# Minibinder design review: FliW

The target is the bacterial flagellar assembly factor FliW.

Target sequence: MLVKTKRFGMLEIQEDQILTFPEGLPGFPEQRRFVLLDLQQGSPLKFLQSVDDPDLSFLVAEPLTFFPEYRVLVRPEDLAPIALDAPERGIVVAIVSVPSDFKEATVNLKAPVVINPERSLARQVILEGDYGIRTPLFAAS

Starting minibinder: MKEEYTKKEQFEALEPYLQKVPPILASTLKVLLDVVWDQAKDKGITTKSRETVEDVIKFIESN

The two are predicted to dock like this:
């Protein structure tokens, strides 16, 4: 299917690449269909693009690439809406905020997006650990 | 003299410096730069892309 995007123009997307967020994203409850775009080969950064709103996309990171000790500690109830038995059986990405200065980019490690690739379902979950909403992507010192 | 830089020209200017860093960092910077460039273009700030190139070079040389 063709997906219109502001950043990337028209993209041809396979239907099995479309992720359904059963509850939407916090702040965007009516935005339920997204595609995870890997447009820079080998990059740990990807785009979570709305299928229905060309202007809505999120920059996301593979958090283990930047934070090797990161652990997704959630209750089974947190993953039940996406039919996922454990977070290690899914894909985990975290939303990145990019201000005008790229060196100040931050990642939301407190609330990752967990993806069930077998069911094409995804959910943003709140972790029980002591992770920050605005953790610097690059070390300050 | 160039009065406006395209994304392609910006990445071409950075390529020699990006080849000197680990591939993961290079690919990360390419994505971040793409986002910063788009944000500047949306605001009509053409000189921002030049400043971004200089900032990336400085970041690479400091790390």
């Amino acid at each position: 299917m063709l997906v219109k995007t502001k950043r990337f123009g028209m993209l041809e997307i396979q239907e099995d690449q479309i992720l359904t967020f059963p509850e939407g994203l916090p702040g965007f409850p009516e935005q339920r269909r997204f595609v995870l775009l890997d447009l820079q080969q080998g990059s740990p950064l990807k785009f979570l693009q709305s299928v229905d709103d060309p202007d809505l996309s999120f920059l996301v990171a593979e958090p283990l690439t930047f934070f090797p000790e990161y652990r997704v500690l959630v209750r089974p109830e947190d993953l039940a809406p996406i039919a996922l038995d454990a977070p290690e059986r899914g894909i985990v990405v975290a939303i990145v905020s990019v201000p005008s200065d790229f060196k100040e980019a931050t990642v939301n490690l407190k609330a990752p997006v967990v993806i069930n690739p077998e069911r094409s379902l995804a959910r943003q979950v709140i972790l029980e650990g002591d992770y920050g909403i605005r953790t610097p992507l690059f070390a300050a010192s | 003299m160039k009065e406006e830089y395209t994304k392609k020209e910006q990445f071409e200017a950075l390529e020699p410096y990006l080849q000197k860093v680990p591939p993961i960092l290079a690919s990360t910077l390419k994505v971040l730069l793409d986002v910063v460039w788009d944000q500047a273009k949306d605001k009509g700030i053409t000189t921002k892309s030049r400043e971004t190139v200089e900032d990336v070079i400085k970041f690479i040389e400091s790390n």

All structures and binding outcomes here come from computation, not experiment.

## The faces of helices 2 and 3

The first mutant changes binder Leu29 to Tyr, Val35 to Trp and Asp55 to Trp, and its predicted affinity falls below the reference, the best design so far (here the start). Leu29 rests against target Phe102, Val35 against target Phe47 and Val98, and Asp55 skims Phe102 and Lys103. The mutant cannot be placed reliably, perhaps because large rings crowd these sites.

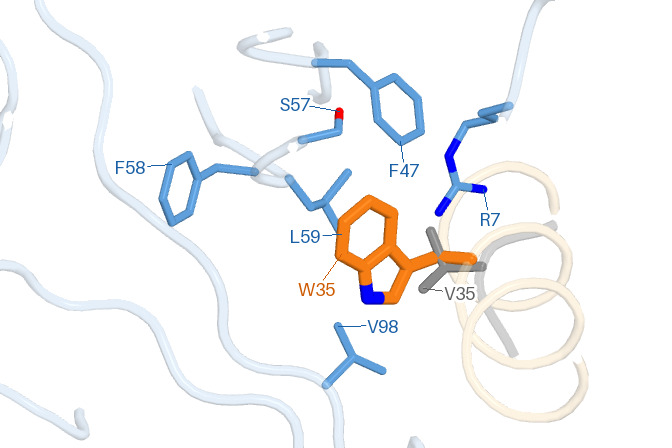
Val35 to Trp near target Phe47, Leu59 and Val98, with the old side chain gray, the new one orange and target residues blue. Dashes in these pictures mark polar contacts in a single prediction; the text follows the consensus of the predictions, so the two can differ.

If Val31 to Pro, Leu32 to Phe and Asp42 to His are tested together, the mutant should come out far behind the reference. Val31 and Leu32 share target Leu45, and Asp42 forms a salt bridge with target Lys6. The new binding mode is uncertain, but proline tends to disrupt a helix, and histidine lacks the negative charge that suits lysine.

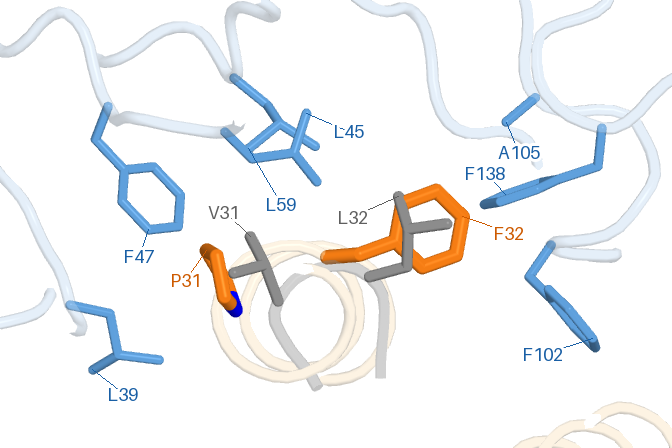
Leu32 to Phe and Val31 to Pro among target Leu45, Phe47 and Phe138.

With Leu29 to Ala, Asp34 to Asn and Phe59 to Ala in place, predicted binding is much weaker. Both alanines strip away side chains that cover target Phe102, while asparagine removes the charge paired with target Arg7. Either loss could matter, and no dependable model of the complex emerges.

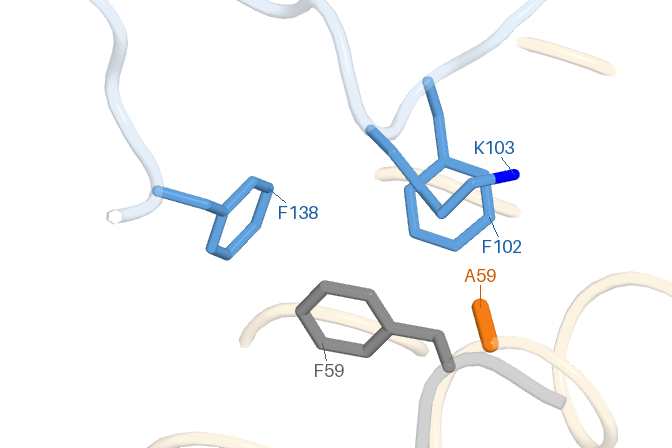
Phe59 to Ala beside target Phe102, Lys103 and Phe138.

The computed binding call for Glu4 to Ile is a gain, and this mutant becomes the reference. Neither side chain in this binder loop holds a contact with FliW, so the interface offers no explanation.

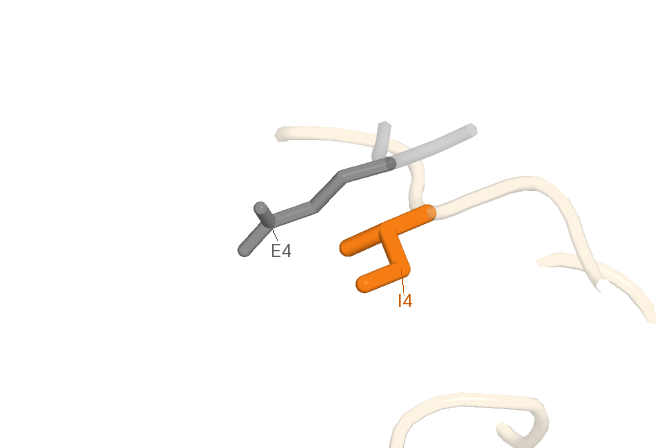
Glu4 to Ile, with no target residue close enough to draw.

Val35 to Leu, Asp42 to Glu and Phe59 to Arg are flagged for a large predicted affinity loss. The first two mutations lengthen side chains but preserve their chemistry. The third puts a positive charge where a ring meets target Phe102, Lys103 and Phe138. That looks the least suitable, though the mutant's placement is too uncertain to tell.

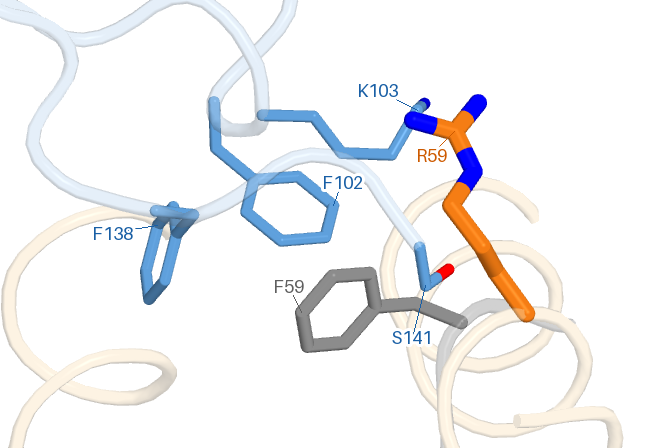
Phe59 to Arg, overlaid on the earlier design's pose, near target Phe102, Lys103 and Phe138.

The mutant combining Ile24 to Thr, Leu29 to Ile and Phe59 to Arg drops sharply in predicted affinity. Ile29 keeps the contact with target Phe102, but Thr24 only grazes target Pro44, which isoleucine presses against. Arg59 loses both target phenylalanines and lies against Lys103, a like charge. Reduced hydrophobic contact at both sites is a plausible cause.

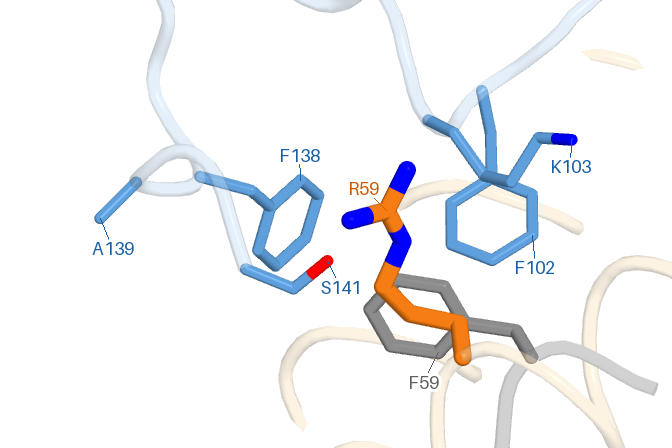
Phe59 to Arg with target Phe102, Lys103 and Phe138.

## The interface rim and the start of helix 2

Gln10 to Phe, Lys30 to Tyr and Lys48 to Arg together should come out ahead of the reference, and all three are carried forward. Lys30 only brushes target Gln40, whereas Tyr30 lies against both Leu39 and Gln40, its broad ring suiting their side chains. Binder Ser27 also gains a backbone hydrogen bond to target Ser43. Positions 10 and 48 make no lasting contact, so tyrosine is the likeliest contributor, although it is not isolated.

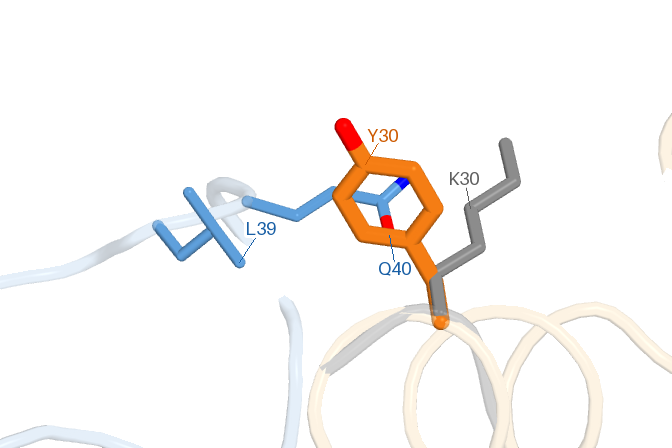
Lys30 to Tyr beside target Leu39 and Gln40.

With Ile24 to Glu, Thr28 to Val and Asp55 to Phe, modelled binding is far weaker than for the reference. Glu24 loses target Pro44, and Phe55 merely skims target Phe102. Val28 retains threonine's contacts with target Leu45, Phe66 and Phe138 and adds Pro44, while binder Leu32 picks up Phe102. Those additions apparently cannot offset a charge in a hydrophobic spot or the loss of the acid near target Lys103.

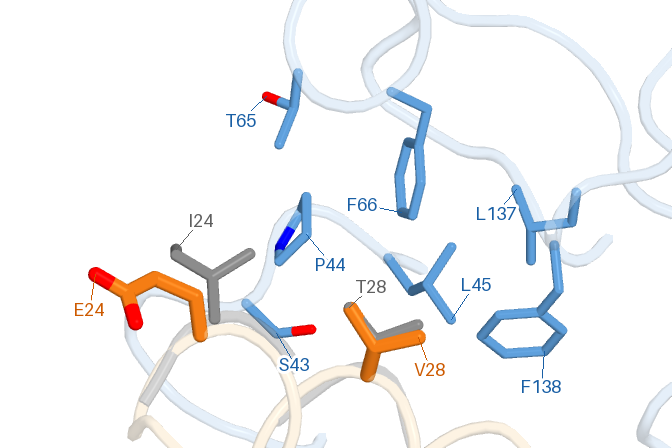
Thr28 to Val and Ile24 to Glu near target Pro44, Leu45 and Phe66.

For Val35 to Leu, Gln39 to Tyr and Asp55 to Glu, the predicted call is a loss. Leu35 reaches further, adding target Arg7 and Leu59, and Glu55 forms a salt bridge with target Lys103. However, Tyr39 trades glutamine's hydrogen bond to the target Val98 backbone for simple packing, and binder Leu32 loses target Leu137. The new contacts may be worth less than the fit they replace.

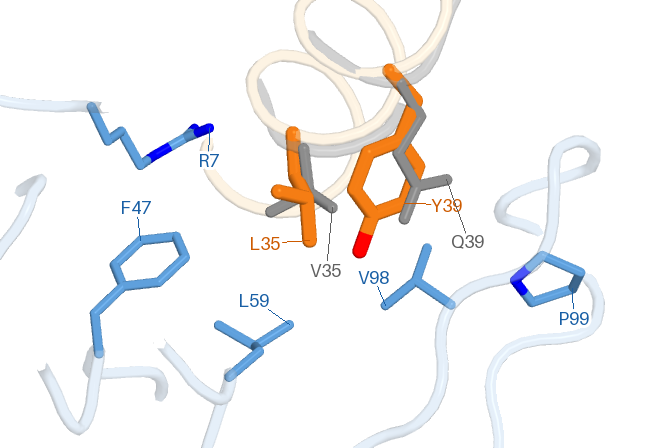
Val35 to Leu and Gln39 to Tyr near target Arg7, Phe47 and Val98.

The flag on Ile24 to Trp, Leu25 to Val and Gln39 to Val is a large predicted drop in affinity. Trp24 shifts from target Pro44 to Thr65 and Phe66, and Val25 gives up a faint contact with target Phe138. Val39 cannot hydrogen bond through its side chain and loses target Val98, and the bond from binder Ser27 to target Ser43 also disappears. Both Gln39 replacements thus accompany losses, suggesting that its backbone partner matters.

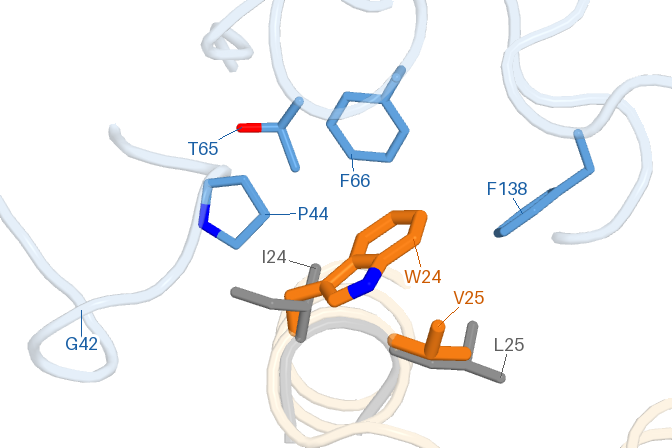
Ile24 to Trp and Leu25 to Val near target Pro44, Thr65, Phe66 and Phe138.

## The scaffold and the middle of helix 2

The Thr47 to Glu mutant's predicted affinity decreases. This binder loop position has no stable target contact before or after, leaving the result unexplained.

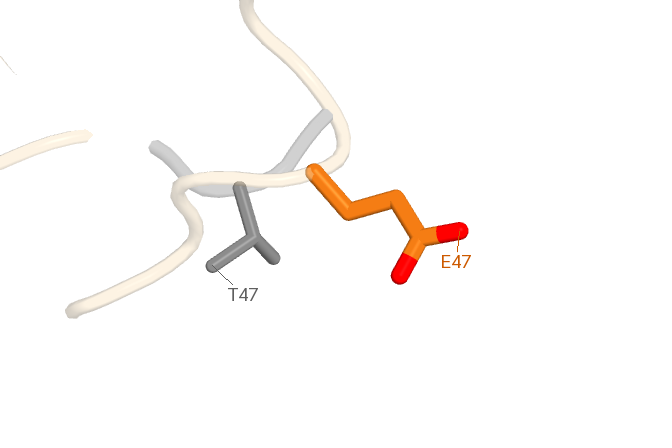
Thr47 to Glu, with no target residue within drawing range.

If Ala13 to Val, Gln19 to Arg and Lys58 to Arg are tested, they should come out level with the reference, which stays unchanged. None of these positions engages FliW with either side chain, consistent with the neutral result.

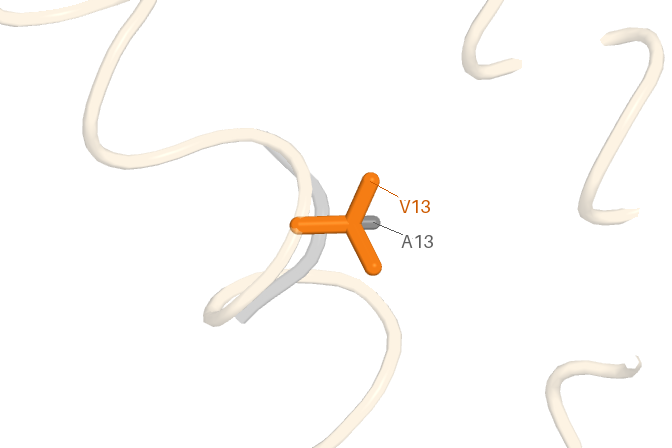
Ala13 to Val, with no target residue nearby to show.

With Thr28 to Leu, Leu32 to Gln and Val56 to Leu, expected binding is much weaker. Leu32 normally nestles among target Leu45, Val98, Leu137 and Phe138, where a polar amide would be poorly satisfied. The larger leucines could also crowd target Phe66 and Phe102. These remain inferences, since the mutant has no trustworthy bound structure.

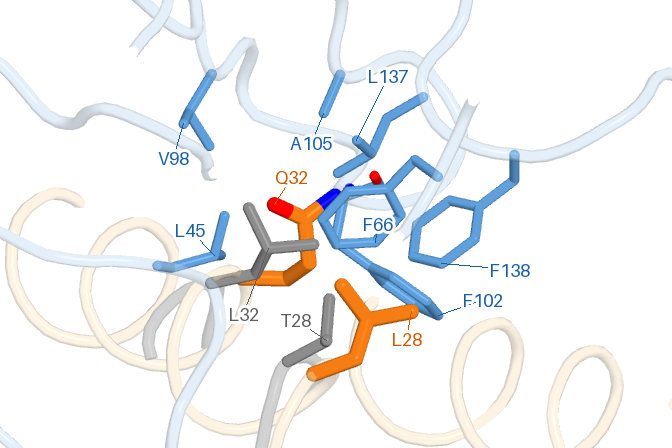
Leu32 to Gln and Thr28 to Leu, overlaid on the earlier design's pose, among target Leu45, Phe66, Leu137 and Phe138.

The computed call for Ser27 to His, Leu29 to Val and Leu33 to Ile is a loss. His27 spreads from target Ser43 to Gln40 and Gly42, with a hydrogen bond to the Gly42 backbone replacing the bond to Ser43. Val29 and Ile33 still meet target Phe102, and binder Leu32, Val36 and Asp38 gain contacts. The contacts do not explain the decline, though the two β-branched residues may suit the helix less well than leucine.

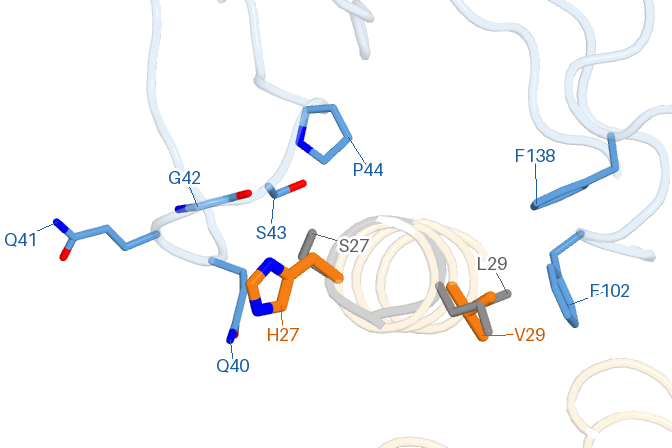
Ser27 to His and Leu29 to Val near target Gln40, Gly42, Ser43 and Phe102.

## Around helix 3 and the end of helix 2

Trp37 to Phe, Ser49 to Tyr and Val53 to Ala are flagged for a predicted affinity gain, and this mutant becomes the reference. None of the three holds a target contact before or after, and the hydrogen bond from binder Ser27 to target Ser43 is lost. Any benefit may come through the binder's own fold, and it cannot be assigned to one mutation.

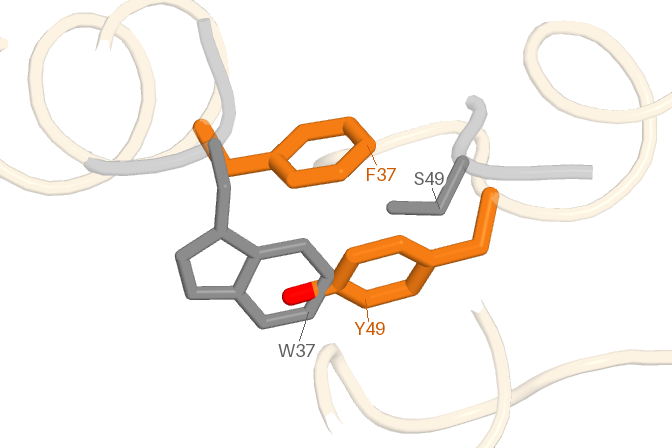
Trp37 to Phe and Ser49 to Tyr, with no target residue close enough to appear.

The Lys43 to Ala mutant's predicted affinity is maintained, and the mutation is not kept. Neither residue engages FliW, so this binder lysine seems dispensable.

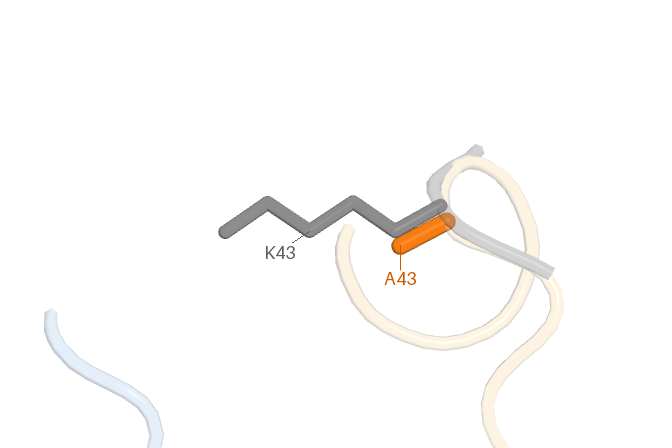
Lys43 to Ala, with no target residue in range.

Ala13 to Val, Thr47 to Glu and Val56 to Ala together should finish level with the reference, which stands. Ala56 still reaches target Phe102, while positions 13 and 47 remain out of contact. Binder Ser27 regains its bond to target Ser43, but Ile24 loses target Pro44 and binder Lys7 approaches the like charge of target Arg7. The earlier penalty for Glu47 is not evident in this combination.

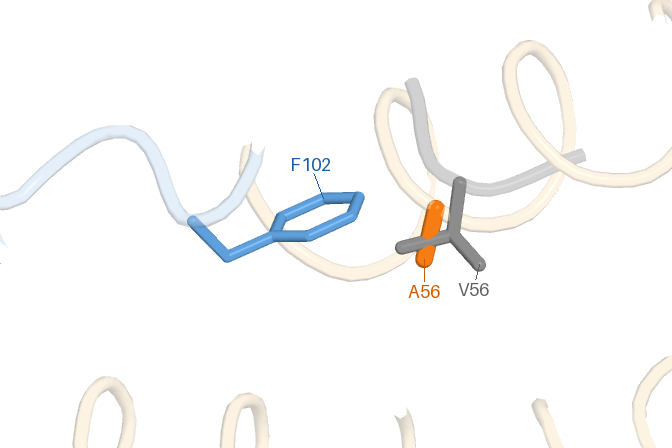
Val56 to Ala beside target Phe102.

With Lys43 to Ala, Thr52 to Ile and Val56 to Ala, predicted binding is about the same, and the reference again stands. Of these, only position 56 touches FliW, keeping Phe102. Binder Ser27 and Arg48 gain hydrogen bonds to target Ser43 and the Ser100 backbone. Against that, binder Thr28 loses target Phe138, Leu32 loses target Ala105, and Lys7 again nears target Arg7. These shifts may cancel.

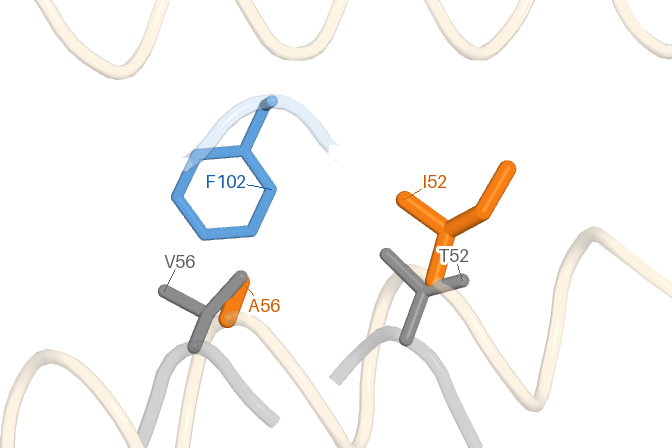
Val56 to Ala and Thr52 to Ile, with target Phe102.

## The whole interface

The best design carries Glu4 to Ile, Gln10 to Phe, Lys30 to Tyr, Trp37 to Phe, Lys48 to Arg, Ser49 to Tyr and Val53 to Ala. It is predicted to bind far better than the start, with a confidently modelled interface.

Final sequence: MKEIYTKKEFFEALEPYLQKVPPILASTLYVLLDVVFDQAKDKGITTRYRETAEDVIKFIESN

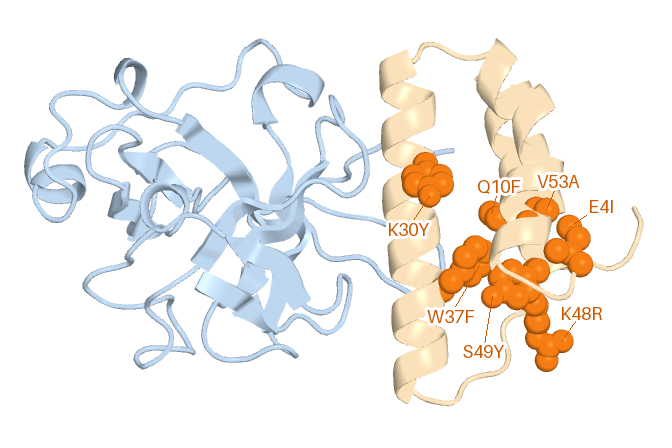
The final complex, with the target pale blue, the binder pale orange and side chains that differ from the start as orange spheres.

The predictions favor a hydrophobic stripe of modest side chains on helix 2. Binder Ile24 and Thr28 cover target Pro44 and Phe66, while Val31, Leu32 and Val35 fill the surface formed by target Leu45, Phe47, Val98, Leu137 and Phe138. Target Phe102 wants nonpolar neighbors, supplied by binder Leu29, Leu33, Val36, Val56 and Phe59, with alanine apparently tolerated at 56.

Around that core, the favored design has acids at 34 and 38 for target Arg7, at 42 for Lys6 and at 55 for Lys103, although target Asp101 is also near the last. Glutamine at 39 bonds to the target Val98 backbone, and tyrosine at 30 covers target Leu39 and Gln40.

The predictions argue against replacing Phe59 or Gln39, putting polar groups at 24 or 32, and adding bulk or proline to the central stripe. These warnings rest on combined mutations, so individual blame is uncertain. Extra contacts alone do not ensure better predicted binding, and positions away from FliW can shift it in either direction.